An arginine in a loop of the target, an MBL fold metallo-hydrolase from Lachnospiraceae, was hydrogen-bonded to the backbone at the end of the third helix of a 78-residue minibinder. The surrounding site consisted mostly of loops. All structures and binding effects described here were computed rather than measured, and may be mistaken.

Target sequence: MKVEQFLVGSIGTNAYLMIQEETKECLAADLGGCPDSLIDHIKEKGYLPKAILLTHGHFDHIMGVEKFRNAFGGSELPVYAYEKEETMLKDPLLNMSSYYGEGCTLKQVTYVTDRQELHLAGFTIQVIYTPGHTVGGCCYYFPEEQVLLSGDTLFCESVGRSDFPTGNAGQLVRSIKDRLLDLPEETKVYPGHMDETTIGHEKEYNPFL

Starting binder: GRLRRERRELAEELVRGLRAEPPSAEAVEIFRRFQRRLAALGDDPESRRVAKLARRAFVLFMFGPEEALEAAIRELLR

Structure prediction before any mutation:
């Protein structure tokens, strides 16, 4: 697996490409924007997008989904999100897109459940339900590659905030402790904001855990 | 020196602006203005350090808990 990070959108969100290097198939995660340079890069490298993964439904993680989807297969390119995020994805006030520009909603989303296993672009992926930043926040764990897409649940030496709509302060830290900290310590964590980290580093140095 | 003072003044202005605003489109514009003004000072190692610390503070202002924000502000202004 090769992981490529792109700083996208008006806020600057970490969007990720997870590339199967042998086939050039890839997954995109948390497309908070879709600059033409991202599209051009994928075409130049010969990457083959197979799906979009959403860790949660806030605007800064979804605003680029429709443009990316239109560039790479339209409605046949699946978009995955946790089942409890559906209401947020369909409501531009709950996803906060209306507060930062034009409202955004997503249609034709394939909803996943806790501990569901996905097989995409030659990767095995485990969905880990981690509510607290949003009601339907989740992480995507790649056990063979030891990679975790944590969205806004776990940051480098911090956690996400839980005071926005559908957030829950007591729940977020509990989700991390109960569902993420038992992963292998060398697991690389790619968050929605800030630098990459590892589970081992956060177990030792995260002041919220 | 003059550059050190100017970088600190920009960082202090950013912090005052963020403390005056909730997470909002206005706060985003305050941070983007800071980035443009810092970039205009140069691309030396200290300017890159200030840029990284300011971005961490801004991200925590938008998306992190208040205790993390206050710690990041202290580091930025150190």

Each variant was compared with the baseline, meaning the best design up to that point. Swaps were carried forward only where stated.

## Variant 1: position 63

Binder Phe63, in helix 3, was swapped to Met. The phenylalanine had rested against target Ile11, Asp60, Phe155 and His193, with a main-chain hydrogen bond to Arg161. The swap was a large predicted gain for binding and entered the baseline. Met63 kept the hydrogen bond and the His193 contact, while binder Val28 shifted from target Ile11 to Ser10. A flexible, nonpolar chain may have fitted this partly polar site better than a rigid ring.

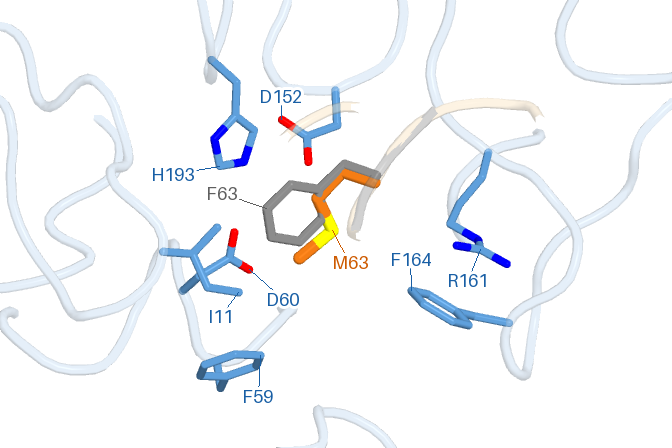
Phe63 to Met near target Ile11, Asp60, Arg161 and His193, with the old side chain gray, the new one orange and target residues blue. Throughout, dashed lines are the polar contacts of just the one model drawn; the discussion ignores those that don't recur across predictions.

## Variant 2: positions 59 and 63

Val59 to Thr was combined with Met63 back to Phe. Both helix 3 residues had touched target His193, and the valine also met Met194. With these swaps included, the binder was predicted to fall far short of the baseline. Thr59 kept the valine's partners, and Phe63 recovered its earlier ones. Undoing the first swap could account for the loss, so the effect of threonine remained unclear.

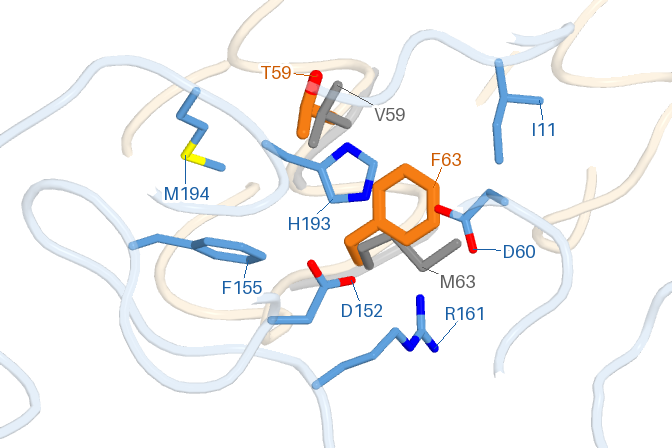
Val59 to Thr and Met63 to Phe near target Phe155, His193 and Met194.

## Variant 3: positions 56 and 61

Helix 3 received Arg56 to Gly and Phe61 to Asp. Arg56 had hydrogen-bonded to the target's Cys156 backbone and leaned on Met194, while the Phe61 backbone bonded to target Arg161. Taken together, the swaps appeared to strongly disfavor predicted binding. No reliable bound arrangement emerged. Removing the arginine side chain or destabilizing the helix, which either new residue might do, could have been responsible.

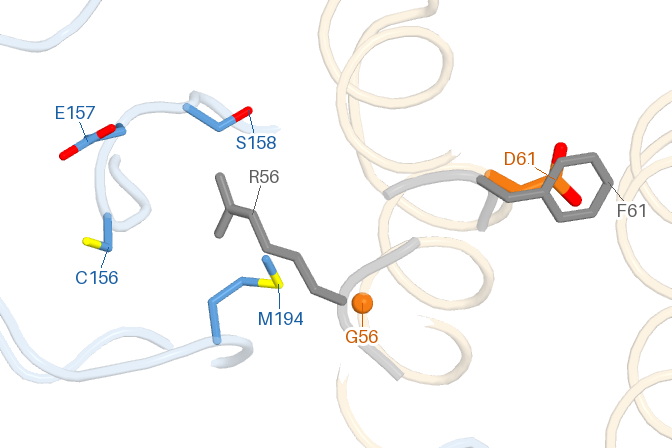
Arg56 to Gly and Phe61 to Asp near target Cys156, Glu157 and Met194.

## Variant 4: positions 60 and 62

Binder Leu60 and Met62 were both swapped to Val. Leu60 had contacted target Met194, and Met62 had lain against Ile11 and Tyr100, its backbone bonded to Arg161. In terms of predicted binding, this was a long step backward from the baseline. The binder could not be placed with confidence. Short, beta-branched valines may have both lacked reach and strained helix 3.

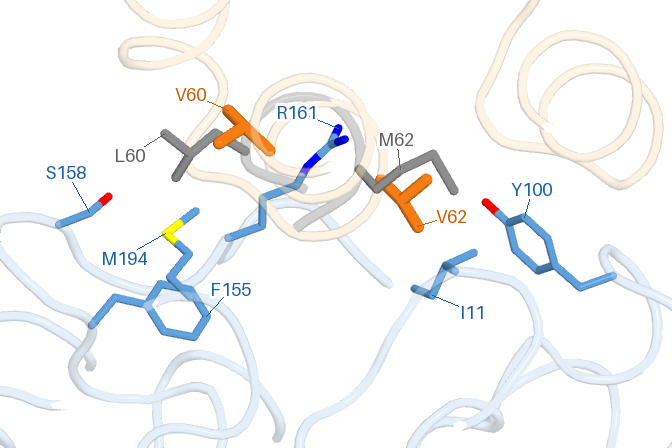
Leu60 to Val and Met62 to Val near target Ile11, Tyr100 and Met194.

## Variant 5: position 64

Gly64 to Gln altered the binder loop after helix 3, where glycine had only grazed target Val159, Gly160 and Arg161. The swap was a large loss for modelled binding, and left the complex poorly defined. Glycine probably allowed a backbone turn, or a close approach to the target, that glutamine could not.

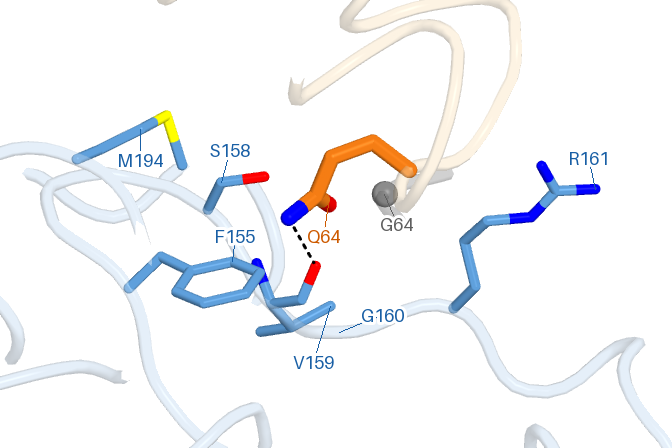
Gly64 to Gln beside target Val159, Gly160 and Arg161.

## Variant 6: positions 67 and 68

Glu67 to His and Ala68 to Gln changed helix 4 residues that had both sat against target Phe208. As long as it carried this pair, the binder was expected to underperform the baseline by a wide margin. Its new contacts could not be established. Glutamine may have crowded the target's ring, although its effect was not separated from that of histidine.

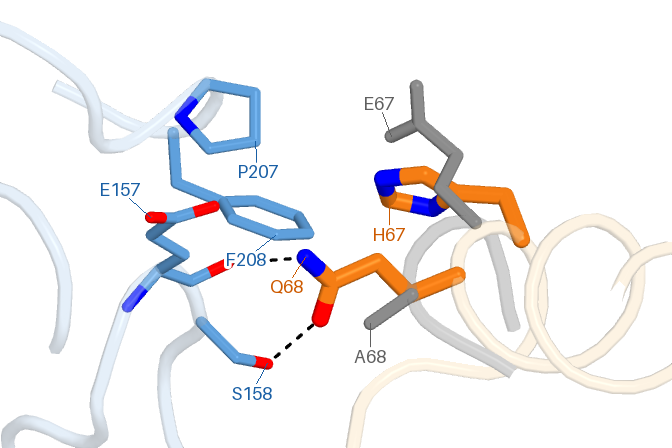
Glu67 to His and Ala68 to Gln near target Pro207 and Phe208.

## Variant 7: positions 23 and 60

Pro23 to Trp, in a binder loop, accompanied Leu60 to His. The proline had touched target Phe164, and the leucine Met194. Jointly, the swaps appeared to weigh heavily against computed binding. No dependable placement was found. Either the bulk of tryptophan or the polarity of histidine could have disrupted a nonpolar contact.

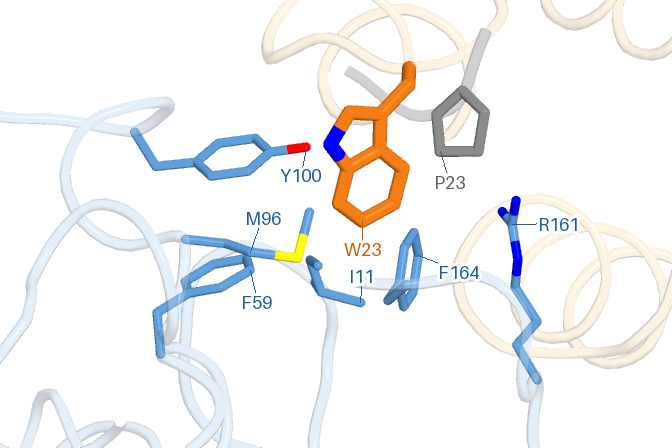
Pro23 to Trp near target Tyr100, Arg161 and Phe164.

## Variant 8: positions 56 and 61

Binder Arg56, which engaged target Cys156 and Met194, and Phe61, whose backbone bonded to target Arg161, were both swapped to Tyr. For predicted binding, this was a step back from the baseline. Tyr61 preserved the backbone bond. Tyr56 still touched Met194 but hydrogen-bonded to Asp195 instead of Cys156, and binder Val28 and Val59 lost contact with target Ser10 and Met194, respectively. The new bond apparently did not make up for these losses.

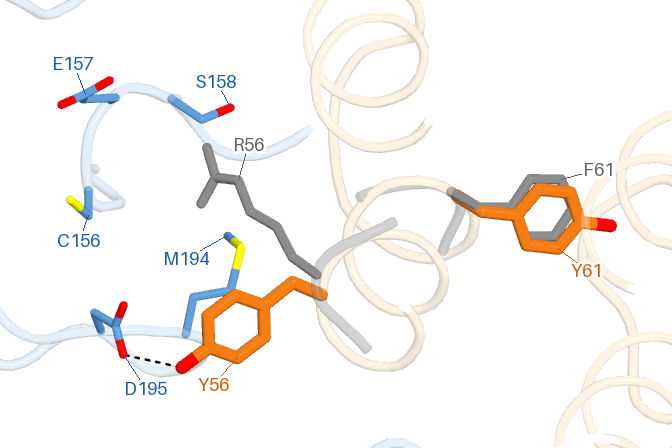
Arg56 to Tyr and Phe61 to Tyr near target Cys156, Met194 and Asp195.

## Variant 9: positions 25 and 75

Ala25 to Pro in helix 2 was paired with Glu75 to Arg in helix 4. Ala25 had just brushed target Tyr99 and Tyr100, and Glu75 had no consistent target partner. The pair was a predicted gain for binding, and both swaps joined the baseline. Pro25 settled against both tyrosines, whereas Arg75 formed no lasting contact. Proline suits aromatic faces and helix starts, making it the likelier contributor, though it was not tested alone.

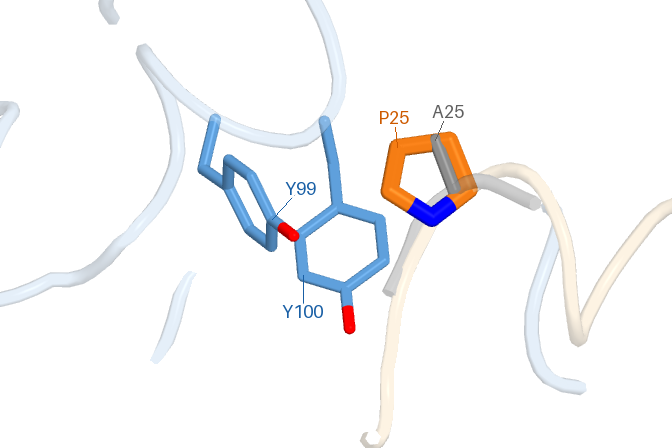
Ala25 to Pro beside target Tyr99 and Tyr100.

## Variant 10: position 67

Binder Glu67, lying against target Phe208, was swapped to Tyr. With this swap included, the binder was predicted to underperform the baseline. Tyr67 touched the same ring, so the contacts did not explain the decline.

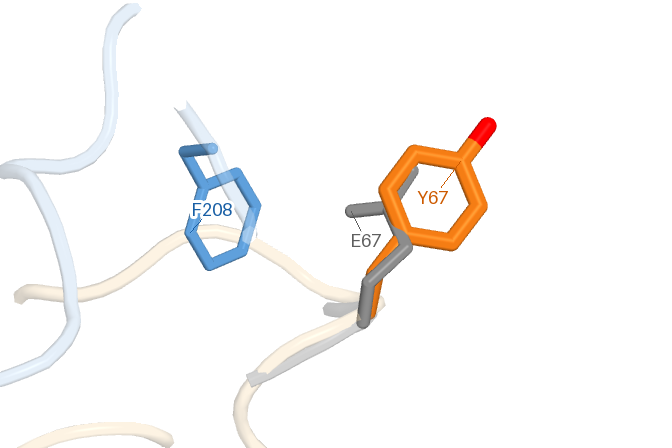
Glu67 to Tyr beside target Phe208.

## Variant 11: position 60

Binder Leu60, a neighbor of target Met194, was swapped to Met. Taken on its own, the swap appeared binding-neutral in the prediction, and leucine stayed. Met60 reached target Phe155 and Ser158 as well as Met194. The cost of ordering a more flexible chain may have offset the wider contact.

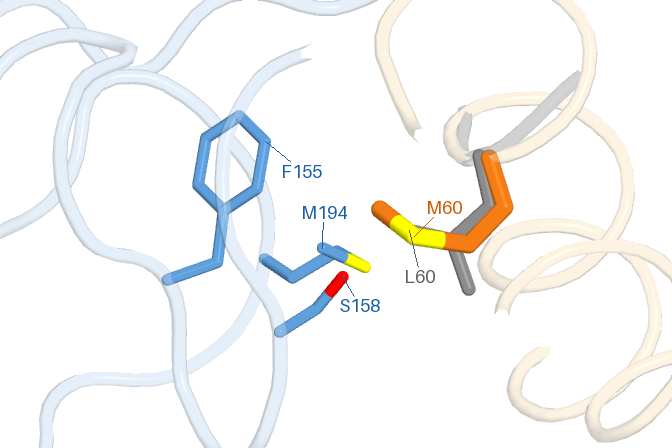
Leu60 to Met near target Phe155, Ser158 and Met194.

## Variant 12: positions 55 and 62

Arg55 to Gln and Met62 to Ala were made in helix 3. Arg55 had hydrogen-bonded to the target's Ile11 backbone, and Met62 had rested on Tyr100. In terms of modelled binding, the pair was a step backward. Gln55 scarcely reached Ile11, while Ala62 kept its backbone bond to Arg161 but touched Ile11 rather than Tyr100. Binder Pro23 and Arg32 also parted from target Phe164 and Ser10, respectively, suggesting that the shorter side chains loosened this flank.

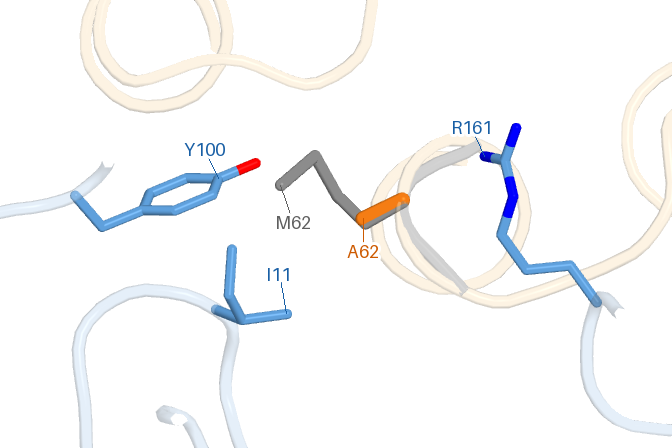
Met62 to Ala near target Ile11, Tyr100 and Arg161.

## Variant 13: position 10

Binder Leu10, in helix 1 and without a regular target contact, was swapped to Glu. This was a severe loss for predicted binding, with no trustworthy model of the complex. A charge here may have disturbed the packing among the binder's own helices.

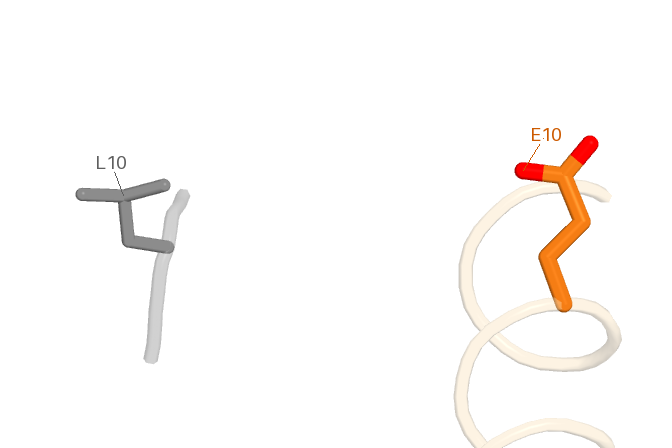
Leu10 to Glu, laid onto the earlier design's pose, with no target residue near enough to draw.

## Variant 14: position 56

Binder Arg56, bonded to the target's Cys156 backbone and touching Met194, was swapped to Leu. Carrying leucine here, the binder was expected to trail far behind the baseline. Leu56 retained the Met194 contact but could not supply the hydrogen bond, which implied that nonpolar packing alone was insufficient at this position.

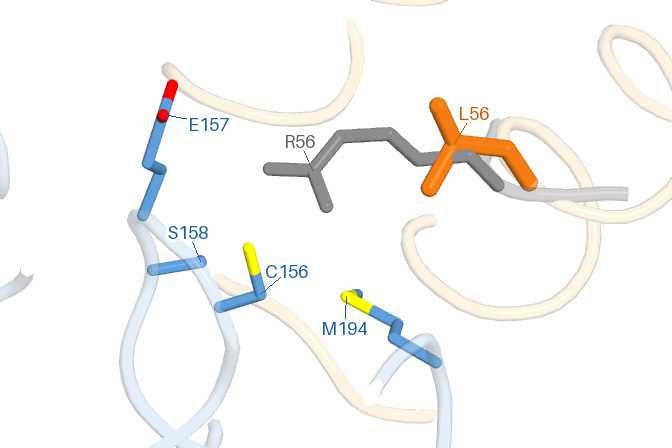
Arg56 to Leu near target Cys156 and Met194.

## Variant 15: positions 60 and 63

Leu60 to Phe was combined with Met63 to Lys. The leucine had touched target Met194, and the methionine Ile11, Phe155 and His193. Taken together, the swaps appeared to disfavor computed binding. Phe60 added a contact with target Ser158, and Lys63 formed salt bridges with Asp60 and Asp152 and a hydrogen bond to His58. However, binder Met62 lost its backbone bond to target Arg161. Burying the lysine's charge may have cost more than its new partners repaid, though phenylalanine could also have contributed.

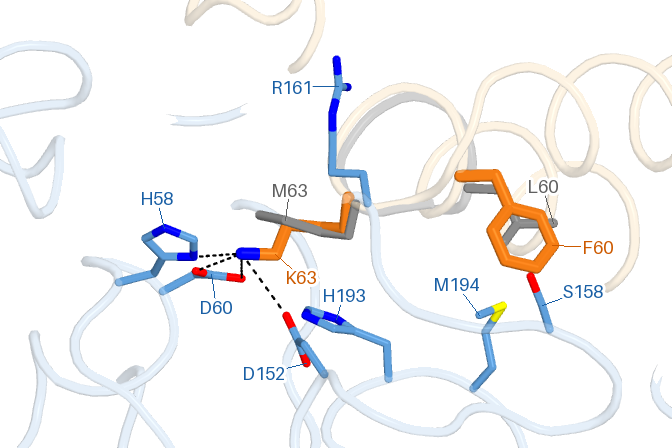
Leu60 to Phe and Met63 to Lys near target His58, Asp60, Asp152 and Met194.

## Variant 16: positions 59 and 61

Val59 to Ser accompanied Phe61 to His. Val59 had contacted target His193 and Met194, and Phe61 had bonded to Arg161 through its backbone. In terms of predicted binding, the pair was an improvement over the baseline and was kept. Ser59 touched only Met194, His61 retained the backbone bond, and binder Arg32 now hydrogen-bonded to the target's Ser10 backbone. The smaller, more polar residues may have let the binder settle differently, but neither could be credited individually.

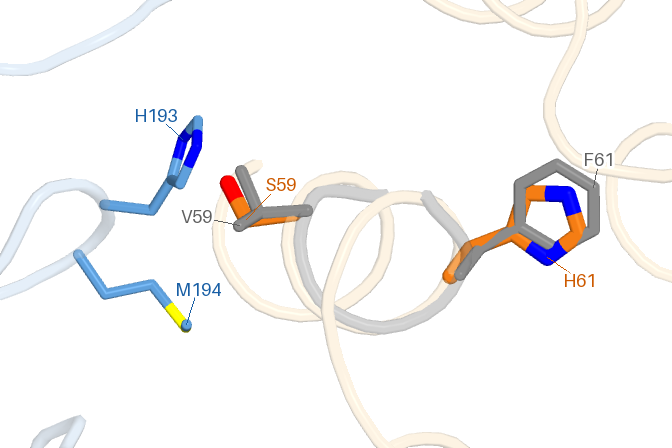
Val59 to Ser and Phe61 to His near target His193 and Met194.

## What the predictions favored

The best design was variant 16, which carried Ala25 to Pro, Val59 to Ser, Phe61 to His, Phe63 to Met and Glu75 to Arg. Its predicted binding was far better than that of the starting binder, and its interface was modelled with confidence.

Final binder: GRLRRERRELAEELVRGLRAEPPSPEAVEIFRRFQRRLAALGDDPESRRVAKLARRAFSLHMMGPEEALEAAIRRLLR

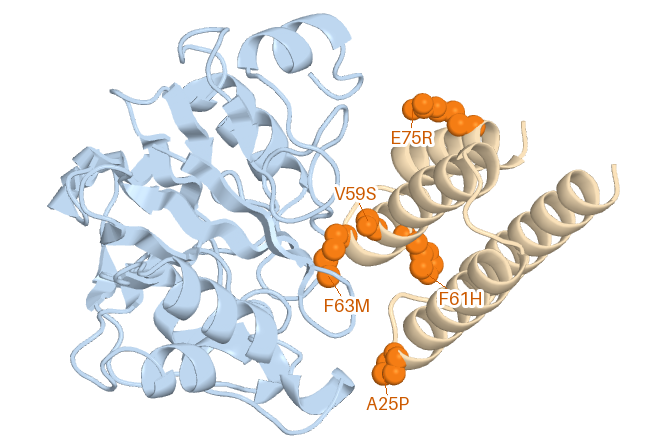
The whole final complex, with the target pale blue, the binder pale orange and side chains that differ from the start as orange spheres.

The predictions favored a helix whose end offered backbone hydrogen bonds to target Arg161, here from binder positions 61 and 63. Methionine was preferred at 63, beside target Phe155 and His193, and arginine at 56, reaching the Cys156 backbone. Leucine or methionine suited position 60 against target Met194, and glycine suited the loop at 64. Paired swaps gave less direct support for binder Ser59 and His61, for Met62 and Pro25 against the target's tyrosine patch, and for a small Ala68 beside target Phe208.

The single swaps argued against phenylalanine at 63, leucine at 56, glutamine at 64, tyrosine at 67 and a negative charge at binder position 10. The pairs further cautioned against shortening Met62 or burying lysine at 63, even where salt bridges were available.